The DUF2442 domain-containing protein from Chromatiaceae asks a binder to solve several chemical problems at once. Its site combines an exposed strand edge that offers backbone hydrogen bonds, a nonpolar patch of leucine and proline, and acidic and basic side chains lying close together.

The target sequence is: MIKIIEANFIENGCLELAFSNGAKGVFDVWLYCSNRQGPLLEPLQSENYIKRYFIDMGALGWPNGLELSPERLYELCEIKQAA

The starting design, a 94-residue minibinder, is: QVSIEVKKVTVEKKGDNTIVTATLKDPAKLADFLKKYPGRAKVKLWLDTDVSPIFAASEGKFENGKYIVTVPSANLYEGPLRVNMAAEPLSKNQ

Backbone model:
């Protein structure tokens, strides 16, 4: 059962995500938004808004209701794992 | 927290709202979870398409092996819809 246990803002629209299986990856929020459309994504153009992320049930969410499942984020991130 | 496997997803657009029906691979898993935590179960369904944002739908109905949610049509484009689903108890400290 993969879950996000920690998220840290790095720079340039990127978050470092730590997953419950020990993996870490970089989620590029702006790259994610560049391939998609929708009103929930519009505030993510601002780094100040990106920093307002939170973790709920192991998913990454933002105050406007956007929430990204941990399994999908695991697929989207470039994952580095020691095993 | 438990992951709930979804067998298939169907969508039905009804004007400004879209009904998303997730047919569960093992409905008994969710049914048993809800029975174990009556009134204390938190269920989430995350929705994703290639051109729409991923978002959570947390207020749905579980009926006949299906979890049914209604979402604003503006949040969802037509096309392949990927879902992830999980359940978690609302634990109280003792």

All structures and binding outcomes here are computational estimates, and none has been measured. Each candidate is made from, and compared with, the working design, the best one so far.

The first candidate, V51->K, changes a binder loop residue whose backbone hydrogen-bonds to that of target Q37. Against the target, this form is predicted to perform better than the starting design, and it becomes the working design. The lysine keeps the backbone bond and adds no contact, so the contacts do not explain the gain.

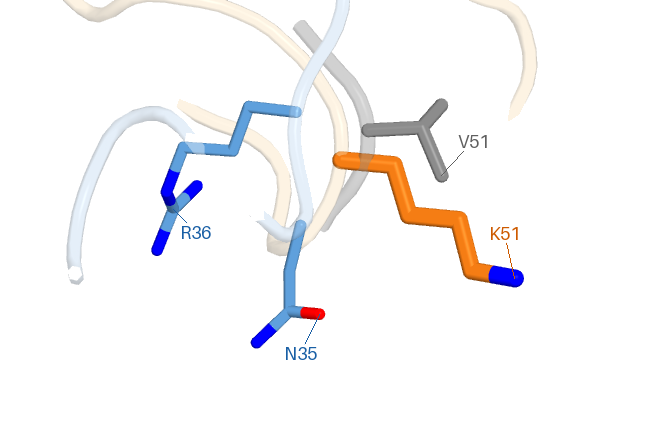
V51->K near target N35 and R36, with the old side chain gray, the new one orange and target residues blue. Dashes in these pictures mark polar contacts in a single prediction; only those that persist from model to model count as bonds in the text.

K42->D/R82->E reverses the charge of two binder strand residues. K42 forms a salt bridge with target D56 and rests against M57, while R82 pairs with target E75 and lies near the like charge of R72. According to the prediction, the variant binds far worse, and it is dropped. It cannot be placed reliably on the target. Carboxylates facing target D56 and E75 probably turn attraction into repulsion, though the share of each change is unknown.

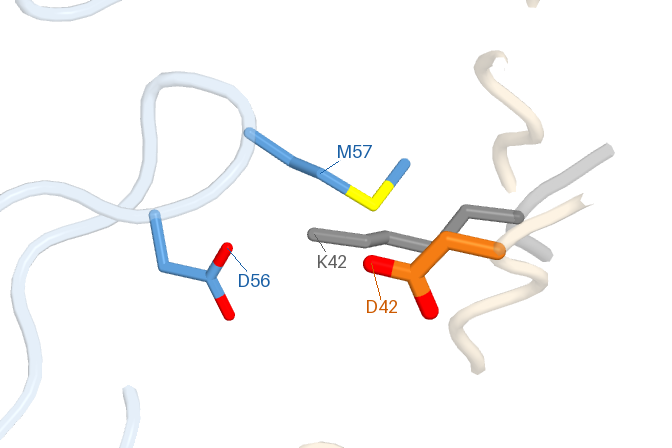
K42->D beside target D56 and M57.

In K42->R/I54->S, the lysine paired with target D56 changes along with a loop isoleucine that touches target E67, L68 and R72 and bonds through its backbone to Y32 and E67. Checked in silico, the pair looks like an upgrade and is kept. R42 preserves the lysine's contacts, and S54 retains the backbone bonds while adding a side-chain hydrogen bond to target Y32. A small hydroxyl group may suit this polar spot, but neither change is tested alone.

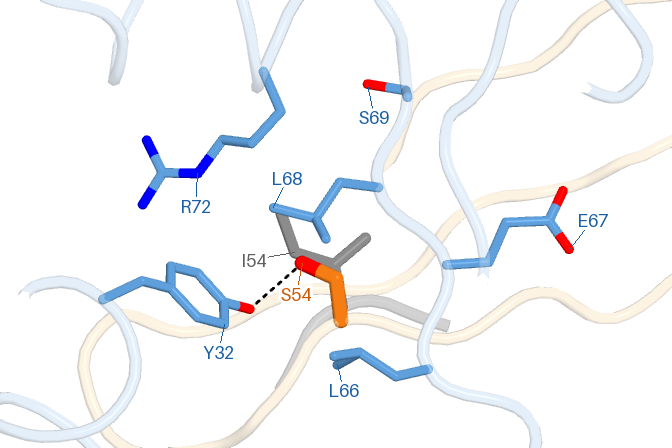
I54->S among target Y32, E67, L68 and R72.

Q1->S/D48->E alters the binder's first residue, which lies against target M1, K3 and M57, and a strand aspartate that bridges to target R36 and R72. When the pair is modeled, the complex is stabilized, and both changes carry forward. S1 only grazes the target, whereas E48 keeps the salt bridges and gains a hydrogen bond to target Y32. The longer reach of glutamate is a plausible cause, although the smaller terminal residue may also contribute.

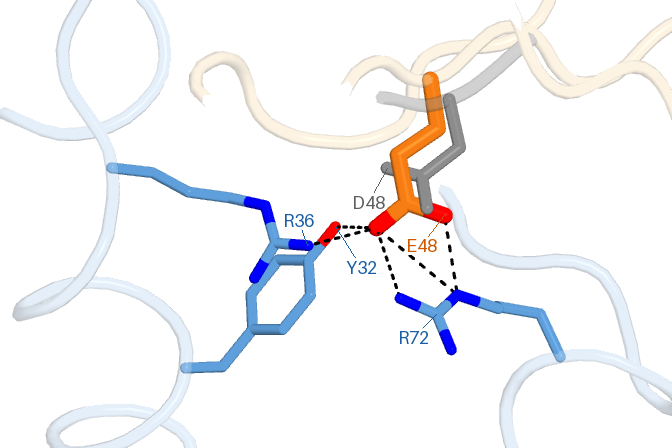
D48->E with target Y32, R36 and R72.

S54->N/A56->L enlarges two binder residues along the target's strand edge, where S54 bonds to the backbone of target E67 and A56 to that of target G65. The computed verdict is that the binder binds far worse, so the candidate is set aside. N54 reaches the backbone of target S69, but L56 loses the G65 bond, and binder E48 loses its bonds to target Y32 and R36. Extra bulk at either position may disturb the close fit of the chains.

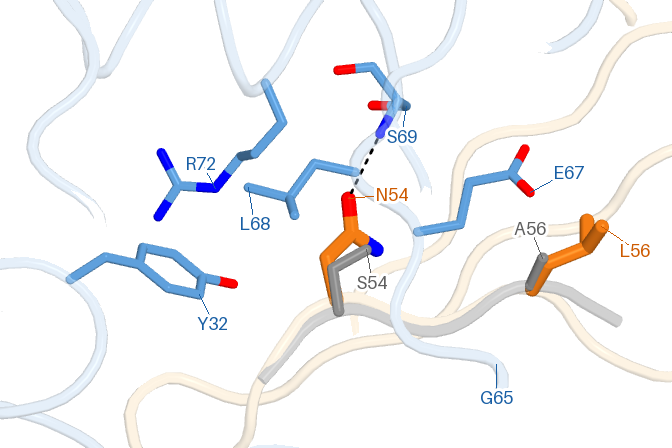
S54->N/A56->L alongside target Y32, G65, E67 and S69.

S1->E/S52->Y replaces the lightly engaged terminal serine and a loop serine whose backbone bonds to target R36. The combination is expected to be strongly detrimental to binding and is not retained. E1 forms a salt bridge with target K3, and Y52 lies on target Q37 and G38, while binder Y77 loses its contact with Q37. These contacts neither explain so large a loss nor show which change causes it.

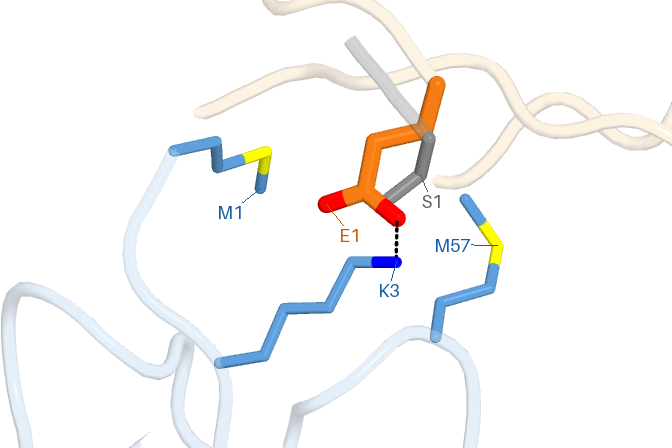
S1->E near target M1, K3 and M57.

T49->Q/P53->L changes two binder loop residues: T49 just brushes target R36, while P53 nestles among target Y32, R36, L40, L41 and L66. This form is predicted to perform far worse than the working design, which stands. L53 touches target G38, L40 and L41 but leaves Y32 and L66, and binder E48 loses its bonds to target Y32 and R36. The proline ring may hold the loop in a shape its neighbors need, though an effect of Q49 cannot be excluded.

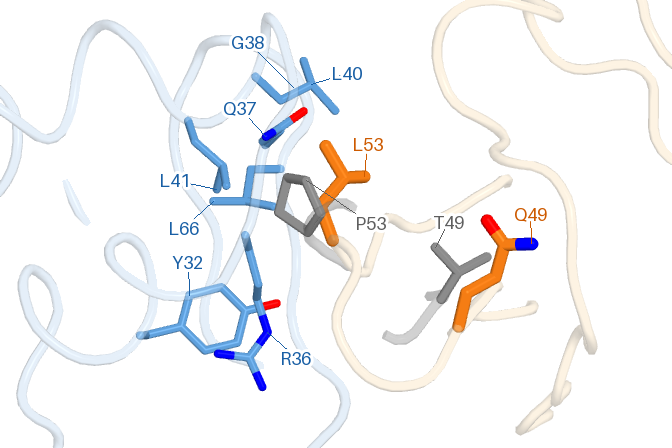
T49->Q/P53->L with target Y32, R36, L40, L41 and L66.

S52->Y/N75->Y again replaces the serine bonded to target R36, now together with a loop asparagine that touches target L40. According to the prediction, this variant binds better, and both tyrosines join the working design. Y52 covers target Q37 and G38, and Y75 spreads over target P39 and L40, probably burying more nonpolar surface. Since Y52 is acceptable here, suspicion for the earlier loss with S1->E/S52->Y shifts toward the glutamate.

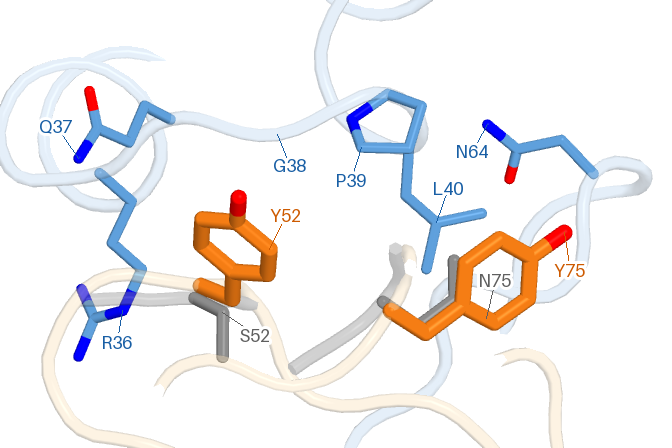
S52->Y/N75->Y beside target Q37, G38, P39 and L40.

V83->T puts a hydroxyl on a binder strand residue that makes no lasting contact with the target. Checked in silico, it looks like a wash, and valine stays. T83 likewise remains out of the interface, which probably explains the indifference, although the backbone bond between binder A56 and target G65 drops out.

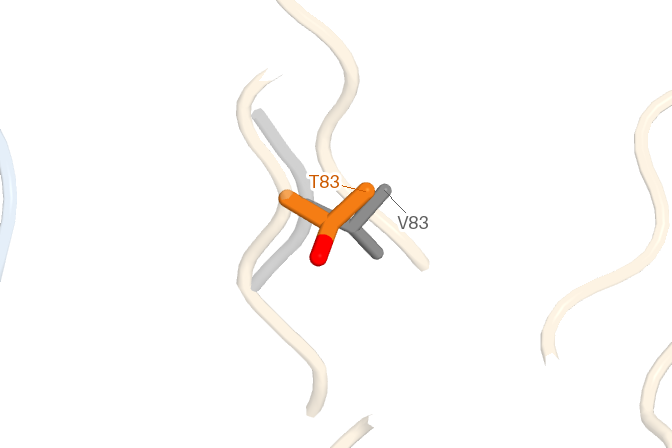
V83->T, with no target residue near enough to be drawn.

E88->Q removes the charge from a binder strand residue that leans on target M57. When it is modeled, the complex is essentially unaffected, and the working design keeps its glutamate. Q88 meets the same methionine, suggesting that this contact depends more on shape than on charge.

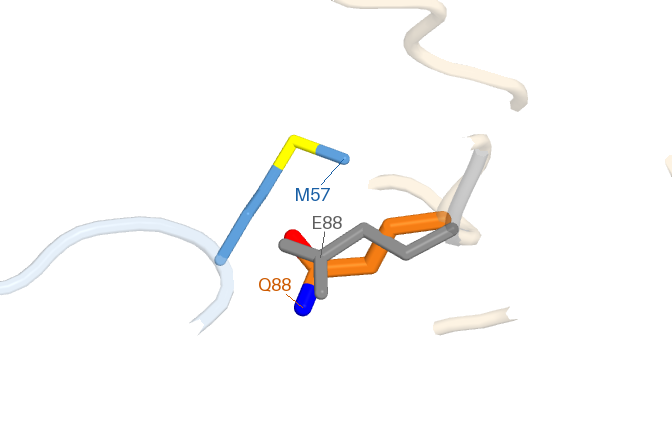
E88->Q next to target M57.

Y75->T exchanges the binder ring lying over target P39 and L40 for a short, branched side chain. The computed verdict is weaker binding, so tyrosine remains. T75 finds no stable contact, and binder F55 also parts from target L40. This single change supports the inference that position 75 needs enough reach and surface to cover the nonpolar patch.

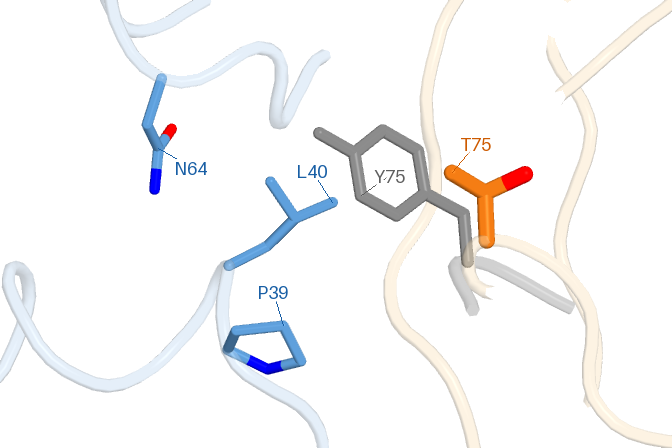
Y75->T with target P39, L40 and N64.

N84->D gives a negative charge to a binder strand residue that hydrogen-bonds to target S69. The change is expected to be beneficial for binding and is adopted. D84 keeps that bond but sits near the like charge of target E71, so the contacts offer no clear explanation. One possibility is that a carboxylate accepts the serine's hydrogen bond more strongly than an amide does.

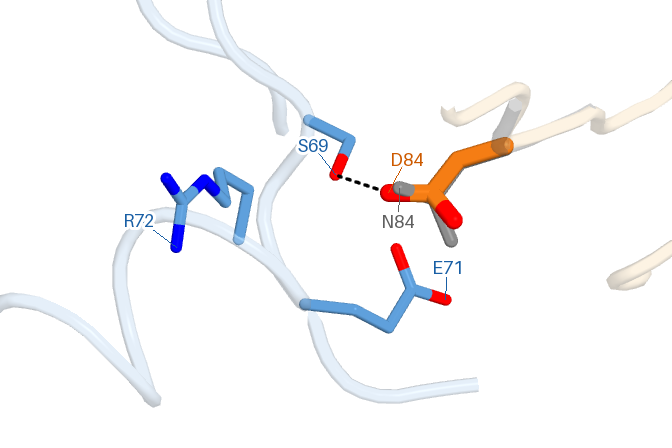
N84->D near target S69, E71 and R72.

K44->L/D50->Y replaces a strand lysine, which bridges to target D56 and E67 and touches M57, and a loop aspartate at the fringe of target R36. Against the target, this form is predicted to perform worse, and it is discarded. L44 retains only the methionine contact, and Y50 does not settle on the target. The lost salt bridges are the likeliest cause, although the two changes are not separated.

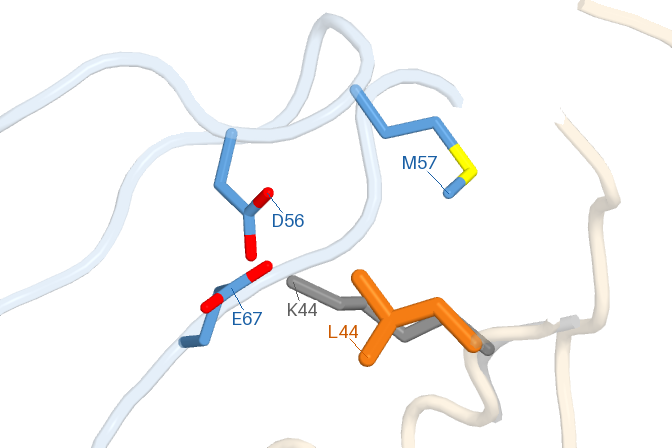
K44->L facing target D56, M57 and E67.

S1->F places an aromatic ring at the binder's terminus, where serine skims target M1, K3 and M57. According to the prediction, the variant binds worse, and serine is retained. F1 rests against those same residues, but binder S3 loses a hydrogen bond to target E71. Engaging this patch may pull the terminus out of a better position, an idea also consistent with the glutamine and glutamate forms.

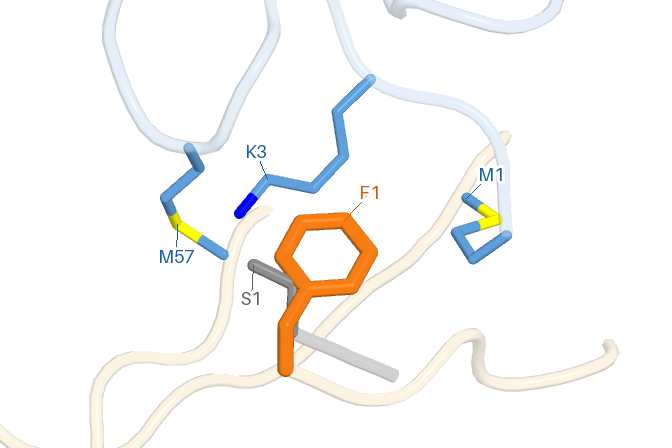
S1->F beside target M1, K3 and M57.

R42->A/F55->Y trims the arginine paired with target D56 and adds a hydroxyl to a strand phenylalanine that touches target L40 and shares a backbone bond with E67. In silico this looks like a downgrade, and neither change is kept. A42 has no salt bridge and hardly reaches target M57, while Y55 touches target L40 and G65 but loses the backbone bond. Either loss could account for the result.

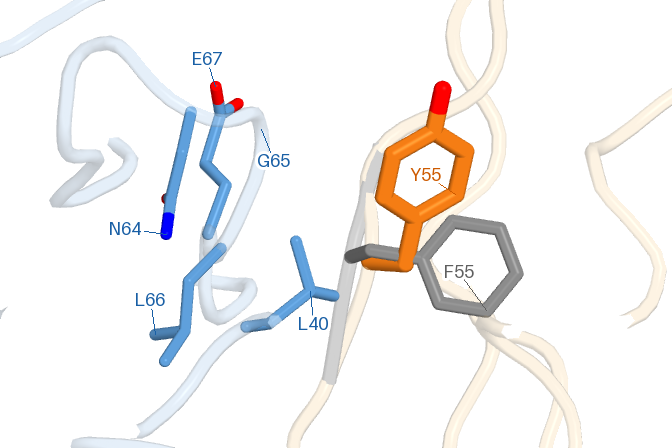
F55->Y among target L40, G65, L66 and E67.

S54->K introduces a long, charged side chain where the binder's serine bonds to target Y32 and E67 and sits against L68. When it is modeled, the complex is greatly destabilized, and serine stays. No dependable bound arrangement emerges. Isoleucine is accommodated here in the starting design, so the likely difficulty is lysine's length, or its positive charge near target R72.

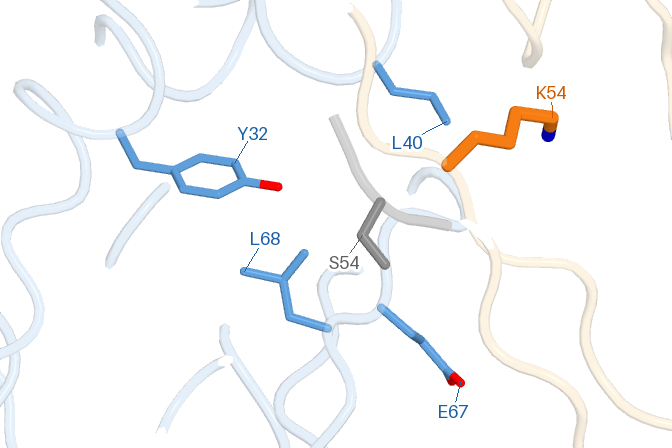
S54->K with target Y32, L40, E67 and L68.

The best design overall carries Q1->S/K42->R/D48->E/V51->K/S52->Y/I54->S/N75->Y/N84->D. It is predicted to bind far better than the starting design, and its interface is modeled with confidence.

Its sequence is: SVSIEVKKVTVEKKGDNTIVTATLKDPAKLADFLKKYPGRARVKLWLETDKYPSFAASEGKFENGKYIVTVPSAYLYEGPLRVDMAAEPLSKNQ

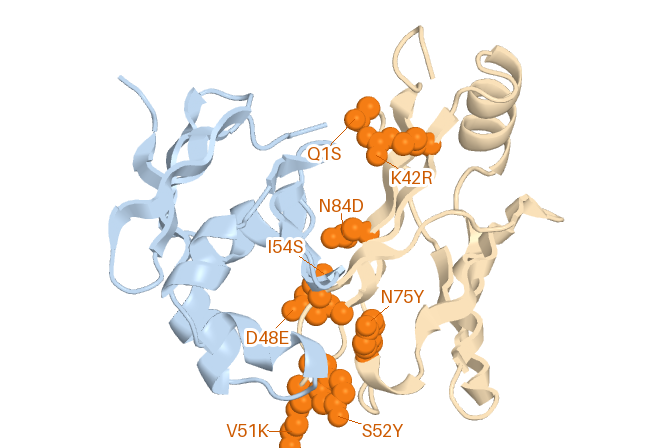
The whole final complex, with the target pale blue, the binder pale orange and side chains that differ from the start as orange spheres.

The predictions favor a binder that lays its backbone along the target's strand edge, with binder positions 54 to 56 bonding to target E67 and G65. The preferred segment has proline at 53, a small serine at 54, phenylalanine at 55 and alanine at 56. Beside it, a broad ring at binder position 75 covers target P39 and L40, and binder Y52 lies over the adjoining loop. Binder W46, never varied, rests on target A59 and E67 to S69.

Around this center, the favored charges are mostly complementary. Basic side chains at binder positions 42 and 44 meet target D56, with 44 also reaching target E67. Glutamate at 48 spans target R36 and R72, and arginine at 82 pairs with target E75. Lysine at 51 and aspartate at 84 each improve predicted binding, for reasons the contacts leave open, while the conservative changes at 83 and 88 make little difference.

The predictions disfavor lysine at binder position 54, a short side chain at 75, and a bulky or possibly an acidic residue at position 1. They also go against candidates that strip or reverse the basic charges facing target D56, replace the loop proline, or crowd the strand edge, although that evidence comes from paired changes.